Design review of a minibinder against an oxidoreductase molybdopterin-binding domain-containing protein

Target sequence: MPRLPPNQRLTTDFPVLHFGKVPEFDSKTWDFRVEGLVENPIRLTYDELLALEKTVDVSDFHCVTGWSRFENKWEGIRFSDLAKLVRPKSNARFATIEADGGYTTSMELAELMEPDVIFAYNFEGKPLEPLHGGPLRLVVPKKYAYKSAKWVRRVIFTEEKELGFWEQRGYSDSADPWKEERYSY

Starting binder sequence: DYEREIKHIVKFVMKKYGIDDEEIKKEAFKLLMKIMRYIKDGGKGDLDDDKKYDDVEDFTKLLMKKLGLSYEVSKELIILLKMLLNHFF

The two are predicted to dock like this:
Amino acid sequence: MPRLPPNQRLTTDFPVLHFGKVPEFDSKTWDFRVEGLVENPIRLTYDELLALEKTVDVSDFHCVTGWSRFENKWEGIRFSDLAKLVRPKSNARFATIEADGGYTTSMELAELMEPDVIFAYNFEGKPLEPLHGGPLRLVVPKKYAYKSAKWVRRVIFTEEKELGFWEQRGYSDSADPWKEERYSY
Amino acid sequence: DYEREIKHIVKFVMKKYGIDDEEIKKEAFKLLMKIMRYIKDGGKGDLDDDKKYDDVEDFTKLLMKKLGLSYEVSKELIILLKMLLNHFF
């Protein structure tokens, strides 16, 4: 059975709020890029992304605001499978995830290579809703959800850590729910 | 509810800009909570004189008017609220 991290409450909802308009999606112009310290940088159109081998991942989701949702079914591209395509160079130690609208987050490459890390385009058997990050989001089940970036467009492999939006603004870089590492103070 | 997180972004921004006034921090917190609830209600509430607030500039000007904060501080508070609502889950 899934275990609830400290000071989290269980929910069966997936609550979202949103300021303004979600990023626009046009399947004709949308792309996804992987670059930086890789042997084979790639650019995928939406159709090309969907043609890659699909993975199903069932995992828990932990929001830093204090809720958790168990046993979420995601479908998409496993991060480690994407890494096999681009072949990170020997000095790639981190990756920065960039989203539409300028949001970024970053993690150690070893953390992203865990088997439960997925770029998801389906949720609970249906296309990922725009408010939940459709057409594509990252899911990092072992971290607070601000690491699970919505509306992902680019992955950049780097040698040095590049703190993302929230990590620069007082939120924990580790984002570990089990250690309750919410803030950098 | 986002209460803890809004307290955090107020604390972070005020520290960044050297604002130590506890009353301003408290009032910023209250106003950001009102703005968040206004957004949650689809803009149906009343923030000031029945005016409709829609984008970052609208809310920034509201903070400047109500709290006497500079444009720079006010805008950063609103941007952090936006990113909190859009990118925490």

All structures and outcomes here reflect how a predictive model saw the interface, and none was measured in a laboratory.

The first mutant of the starting template was E5R+H8G+N86H. Binder E5 had hydrogen-bonded to target Y171 and Y183, H8 to the target's R169 backbone, and N86 to target H18 and the backbone of F19. The mutant was far less likely to bind, by the model. It could not be placed reliably, so its contacts were unknown. Disturbing three polar anchors at once was the probable cause.

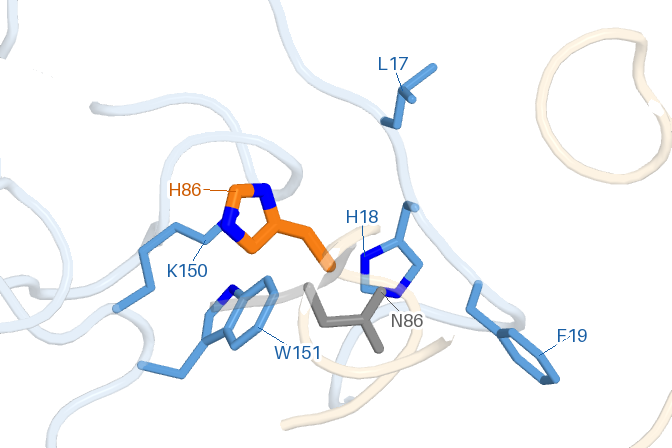
N86H, overlaid on the template's pose near target H18, F19, K150 and W151, with the old side chain gray, the new one orange and target residues blue. In every panel, a dashed line is a polar contact in that particular model; a bond that most other predictions lack is treated as absent in the text.

In T60V+F88Q+F89D, binder T60 had made no lasting contact, F88 had lain against target V64, T65, Y146, W166 and Y171, and F89 against V16, C63 and W67. The predicted effect was neutral. Q88 kept only target Y146 and W166, while D89 formed salt bridges with target R137 and K150. The charge pairing may have offset the lost aromatic packing.

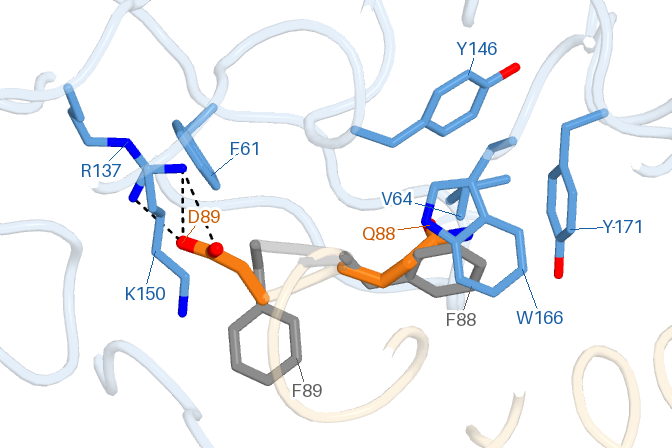
F89D and F88Q, with target R137, Y146, K150 and W166.

K40G+K82R+H87K changed binder residues that had touched target L17, F19 and the Y103/W151 pair, respectively. It came out far behind in the prediction. G40 only grazed target L17 and binder V56 lost target F19, but R82 and K87 kept their partners. Glycine may have weakened its helix, or lysine may have fitted the aromatic pair less well than a flat histidine ring.

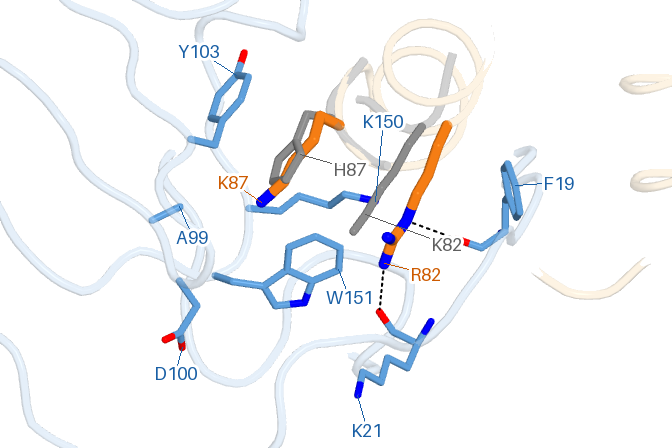
H87K and K82R, with target F19, Y103 and W151.

I9M+L84V+F89I altered two binder residues resting on target W166 and the terminal ring beside target V16, C63 and W67. The ranking hardly moved. M9 lost steady contact, V84 stayed on target W166, and I89 met target F14, F61, C63 and W67. These hydrophobic swaps appeared tolerable as a set.

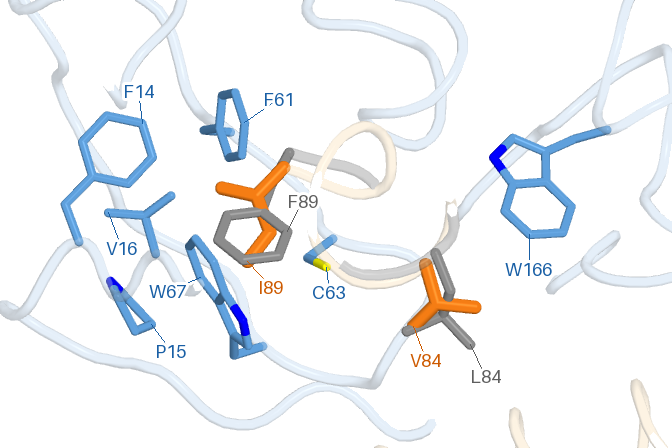
F89I and L84V, with target F14, F61, W67 and W166.

Next came Y2H+L80D+N86Q. Binder Y2 had touched target L17 and T65, L80 had covered F165 and W166, and N86 had bonded to H18 and F19. The predicted effect was negative. H2 lost target L17, and D80 gave up target W166 while forming a salt bridge with R169. Q86 lost both of those hydrogen bonds, perhaps because it was one carbon too long. The new charge pairing apparently did not repay these losses.

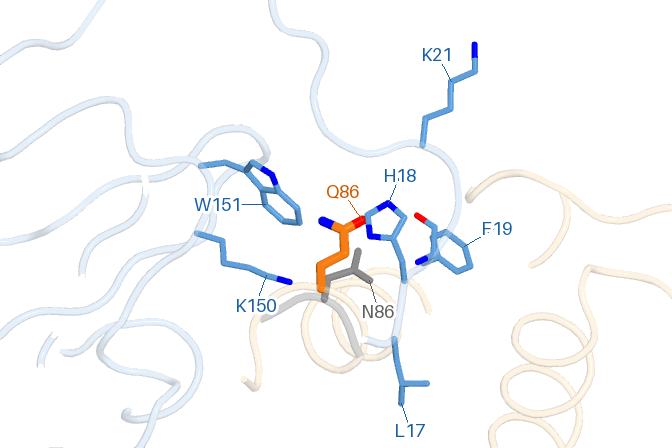
N86Q, with target H18, F19, K150 and W151.

K65R changed a third-helix binder residue with no regular target partner. The mutant ranked level with the template. Arginine found no partner either, as might be expected for a conservative swap outside the interface.

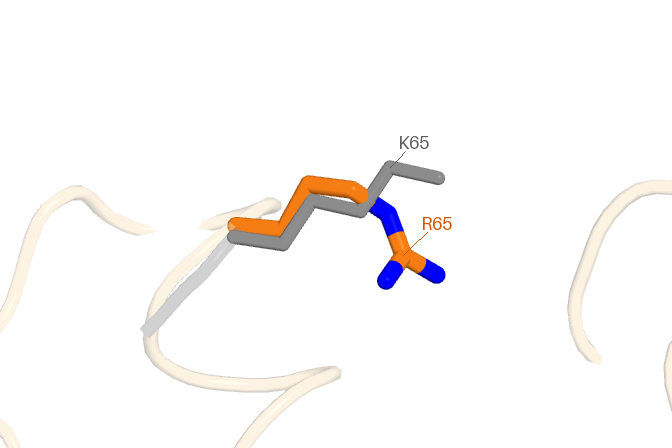
K65R, with no target residue near enough to be drawn.

F89G removed the binder's terminal ring from target V16, C63 and W67. This mutant was more likely to bind, by the model, and became the template. G89 kept the backbone hydrogen bond to target R137, and binder E5 gained packing against target Y183. A flexible end may have let the binder settle better, though the contacts did not fully explain the gain.

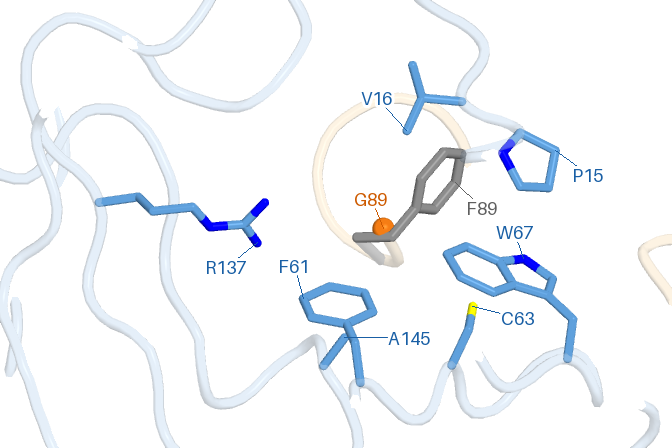
F89G, with target V16, C63, W67 and R137.

K40E reversed the charge of a binder residue lying against target L17. The prediction was essentially unchanged. E40 held the same contact, suggesting that the leucine met the side chain's carbon stem and was indifferent to its tip.

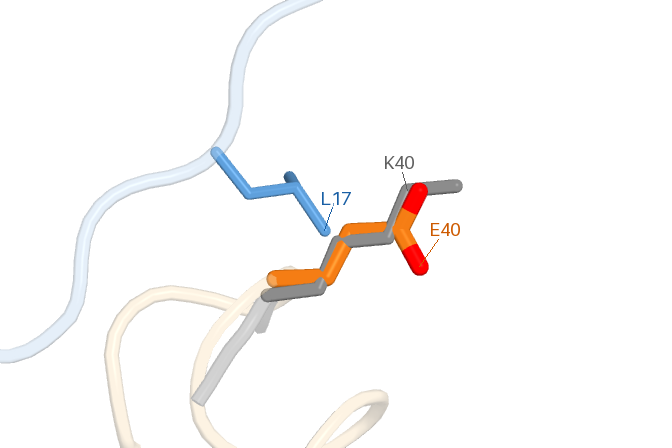
K40E, with target L17.

K82D reversed the charge of a binder residue lying against target F19. The mutant ranked far lower. D82 still touched target F19 and added a hydrogen bond to the backbone of G20, but binder N86 lost both its packing and its hydrogen bond with target F19. The short aspartate may have pulled this target loop away from the asparagine.

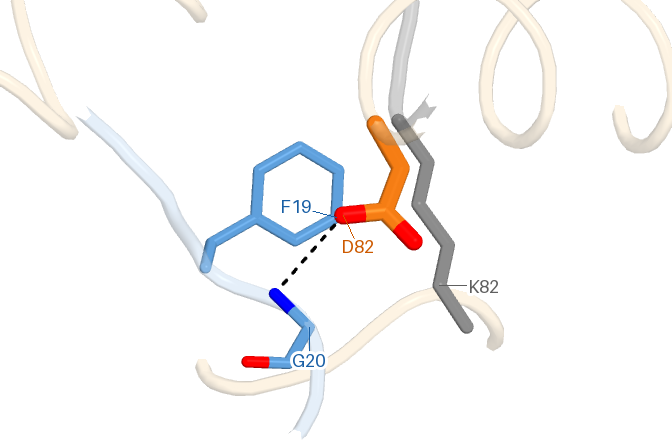
K82D, with target F19 and G20.

D1A+E5G+H8L altered the binder's N-terminal end. D1 had shared a backbone hydrogen bond with target T65, E5 had bonded to Y171 and Y183, and H8 had rested on G170, Y171, Y183 and Y185. The predicted effect was strongly negative. A1 still bonded to target T65, but G5 scarcely reached Y171, L8 kept only Y171 and Y183, and binder R4 lost its hydrogen bonds. The first helix had probably lost its polar grip on the tyrosines.

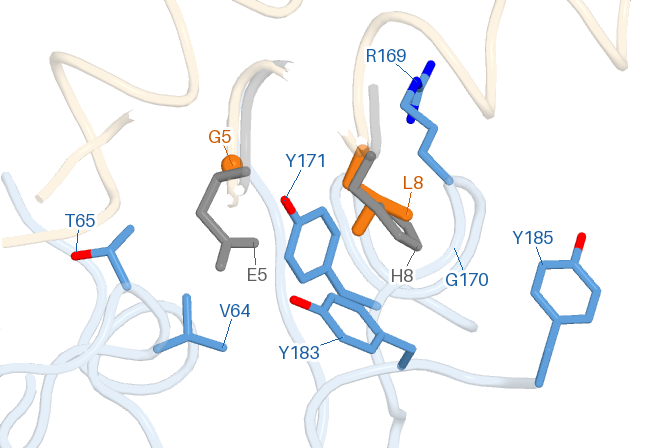
H8L and E5G, with target Y171, Y183 and Y185.

In H8A+K40I+G89D, binder H8 had lain among those target tyrosines, K40 against target L17, and G89 had bonded to target R137. The mutant fell well behind in the prediction. I40 kept its contact and D89 added a salt bridge with target K150. A8, however, lost steady contact, and binder D1 and R4 lost their bonds to the target backbone. Since D89 and a change at 40 had been tolerated earlier, H8A was the likeliest cause, though it was not isolated.

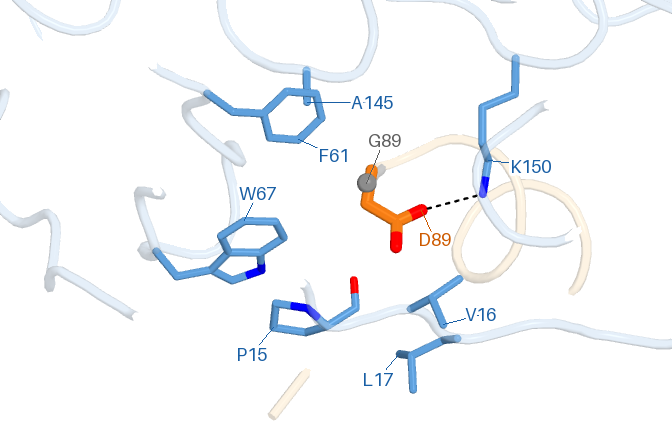
G89D, with target V16, W67 and K150.

D1T replaced the binder residue whose backbone bonded to that of target T65. The model rated it about even with the template. T1 kept the bond, which presumably needed no particular side chain.

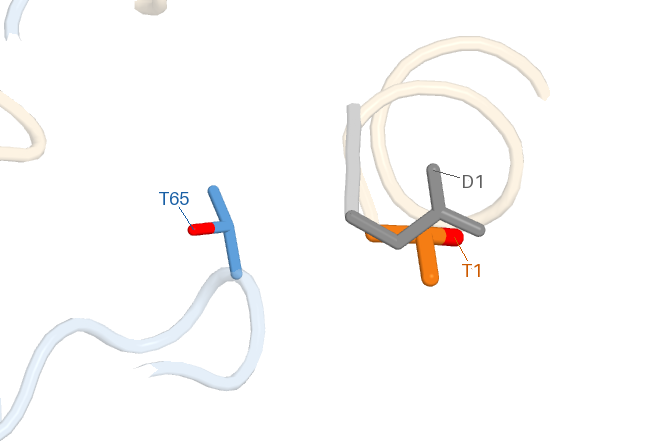
D1T, with target T65.

I9V+K82E+G89P changed binder residues contacting target W166, F19 and R137, respectively. It came out neither ahead nor behind in the prediction. All three contacts survived, and P89 also touched target V16. The tolerance of E82 suggested that negative charge alone had not been the trouble with K82D. Glutamate's extra carbon may have better preserved the arrangement around target F19.

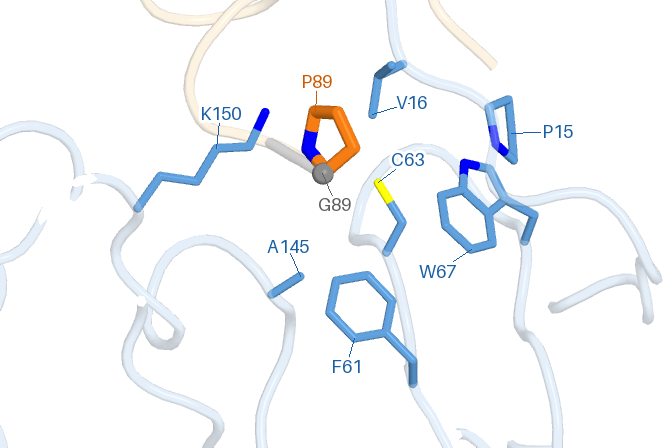
G89P, with target V16, F61 and W67.

M83F+L84A+L85M changed three neighbors in the binder's fourth helix. M83 had lain against target Y103, F165 and W166, L84 against W166, and L85 against L17 and F19. The mutant ranked higher and became the template. Each new residue kept the same partners, and binder L80 also reached target R169. Phenylalanine may have fitted the aromatic cluster better, with alanine making room, but no single mutation could be credited.

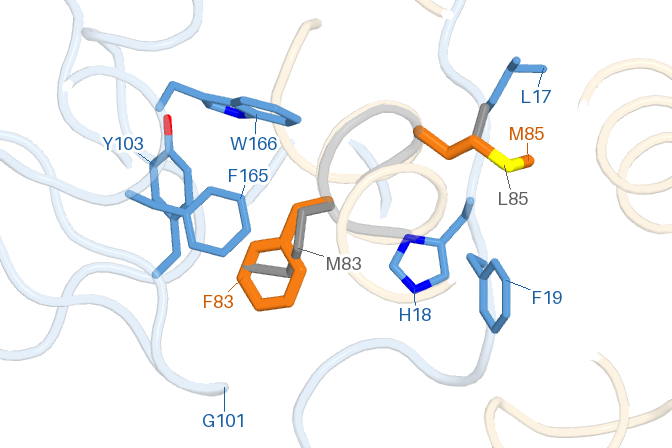
M83F and L85M, with target L17, F19, Y103, F165 and W166.

G89F restored the terminal ring where binder G89 had offered only a backbone bond to target R137. The predicted effect was negligible, and the template stayed. F89 kept that bond and touched target V16 and L17, without returning to C63 and W67. This different placement might explain why the ring carried no penalty here.

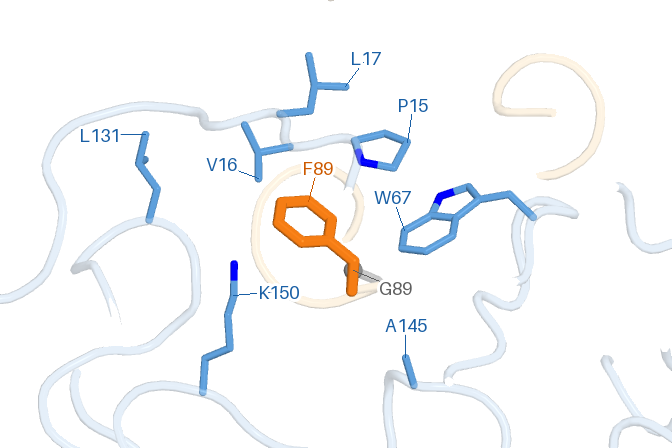
G89F, with target V16, L17 and W67.

The best design carried M83F+L84A+L85M+F89G. It ranked far higher than the starting binder, with a confidently predicted interface.

Final binder sequence: DYEREIKHIVKFVMKKYGIDDEEIKKEAFKLLMKIMRYIKDGGKGDLDDDKKYDDVEDFTKLLMKKLGLSYEVSKELIILLKFAMNHFG

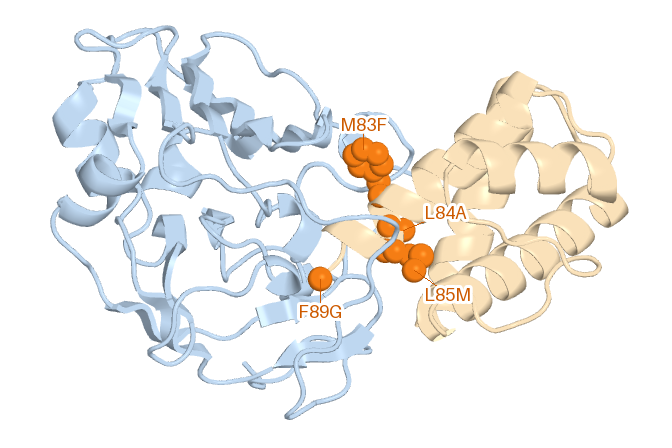
The final complex, with the target pale blue, the binder pale orange and side chains that differ from the start as orange spheres.

Overall, the predictions favored a binder that gripped this target with its first and fourth helices. In the first, they favored keeping E5 and H8, a hydrogen-bonding acid and a polar ring, against target Y171 and Y183. In the fourth, they favored hydrophobic residues at 80 and 83 against target F165 and W166, with aromatic F83, small A84 and flexible M85 as the preferred set. They also favored keeping the short amide of N86 at target H18 and F19, and H87 against Y103 and W151. Most of this evidence came from combined mutations.

Binder position 82 appeared to need a long side chain, lysine or glutamate, beside target F19. Positions 1, 40 and 65 accepted substitutions, as did 89, where the backbone bond to target R137 recurred and glycine gave the one gain from a single mutation. The predictions argued against aspartate at 82, combinations that replaced H8 or N86 or put glycine in a helix, and counting on a new salt bridge to make up for lost hydrogen bonds.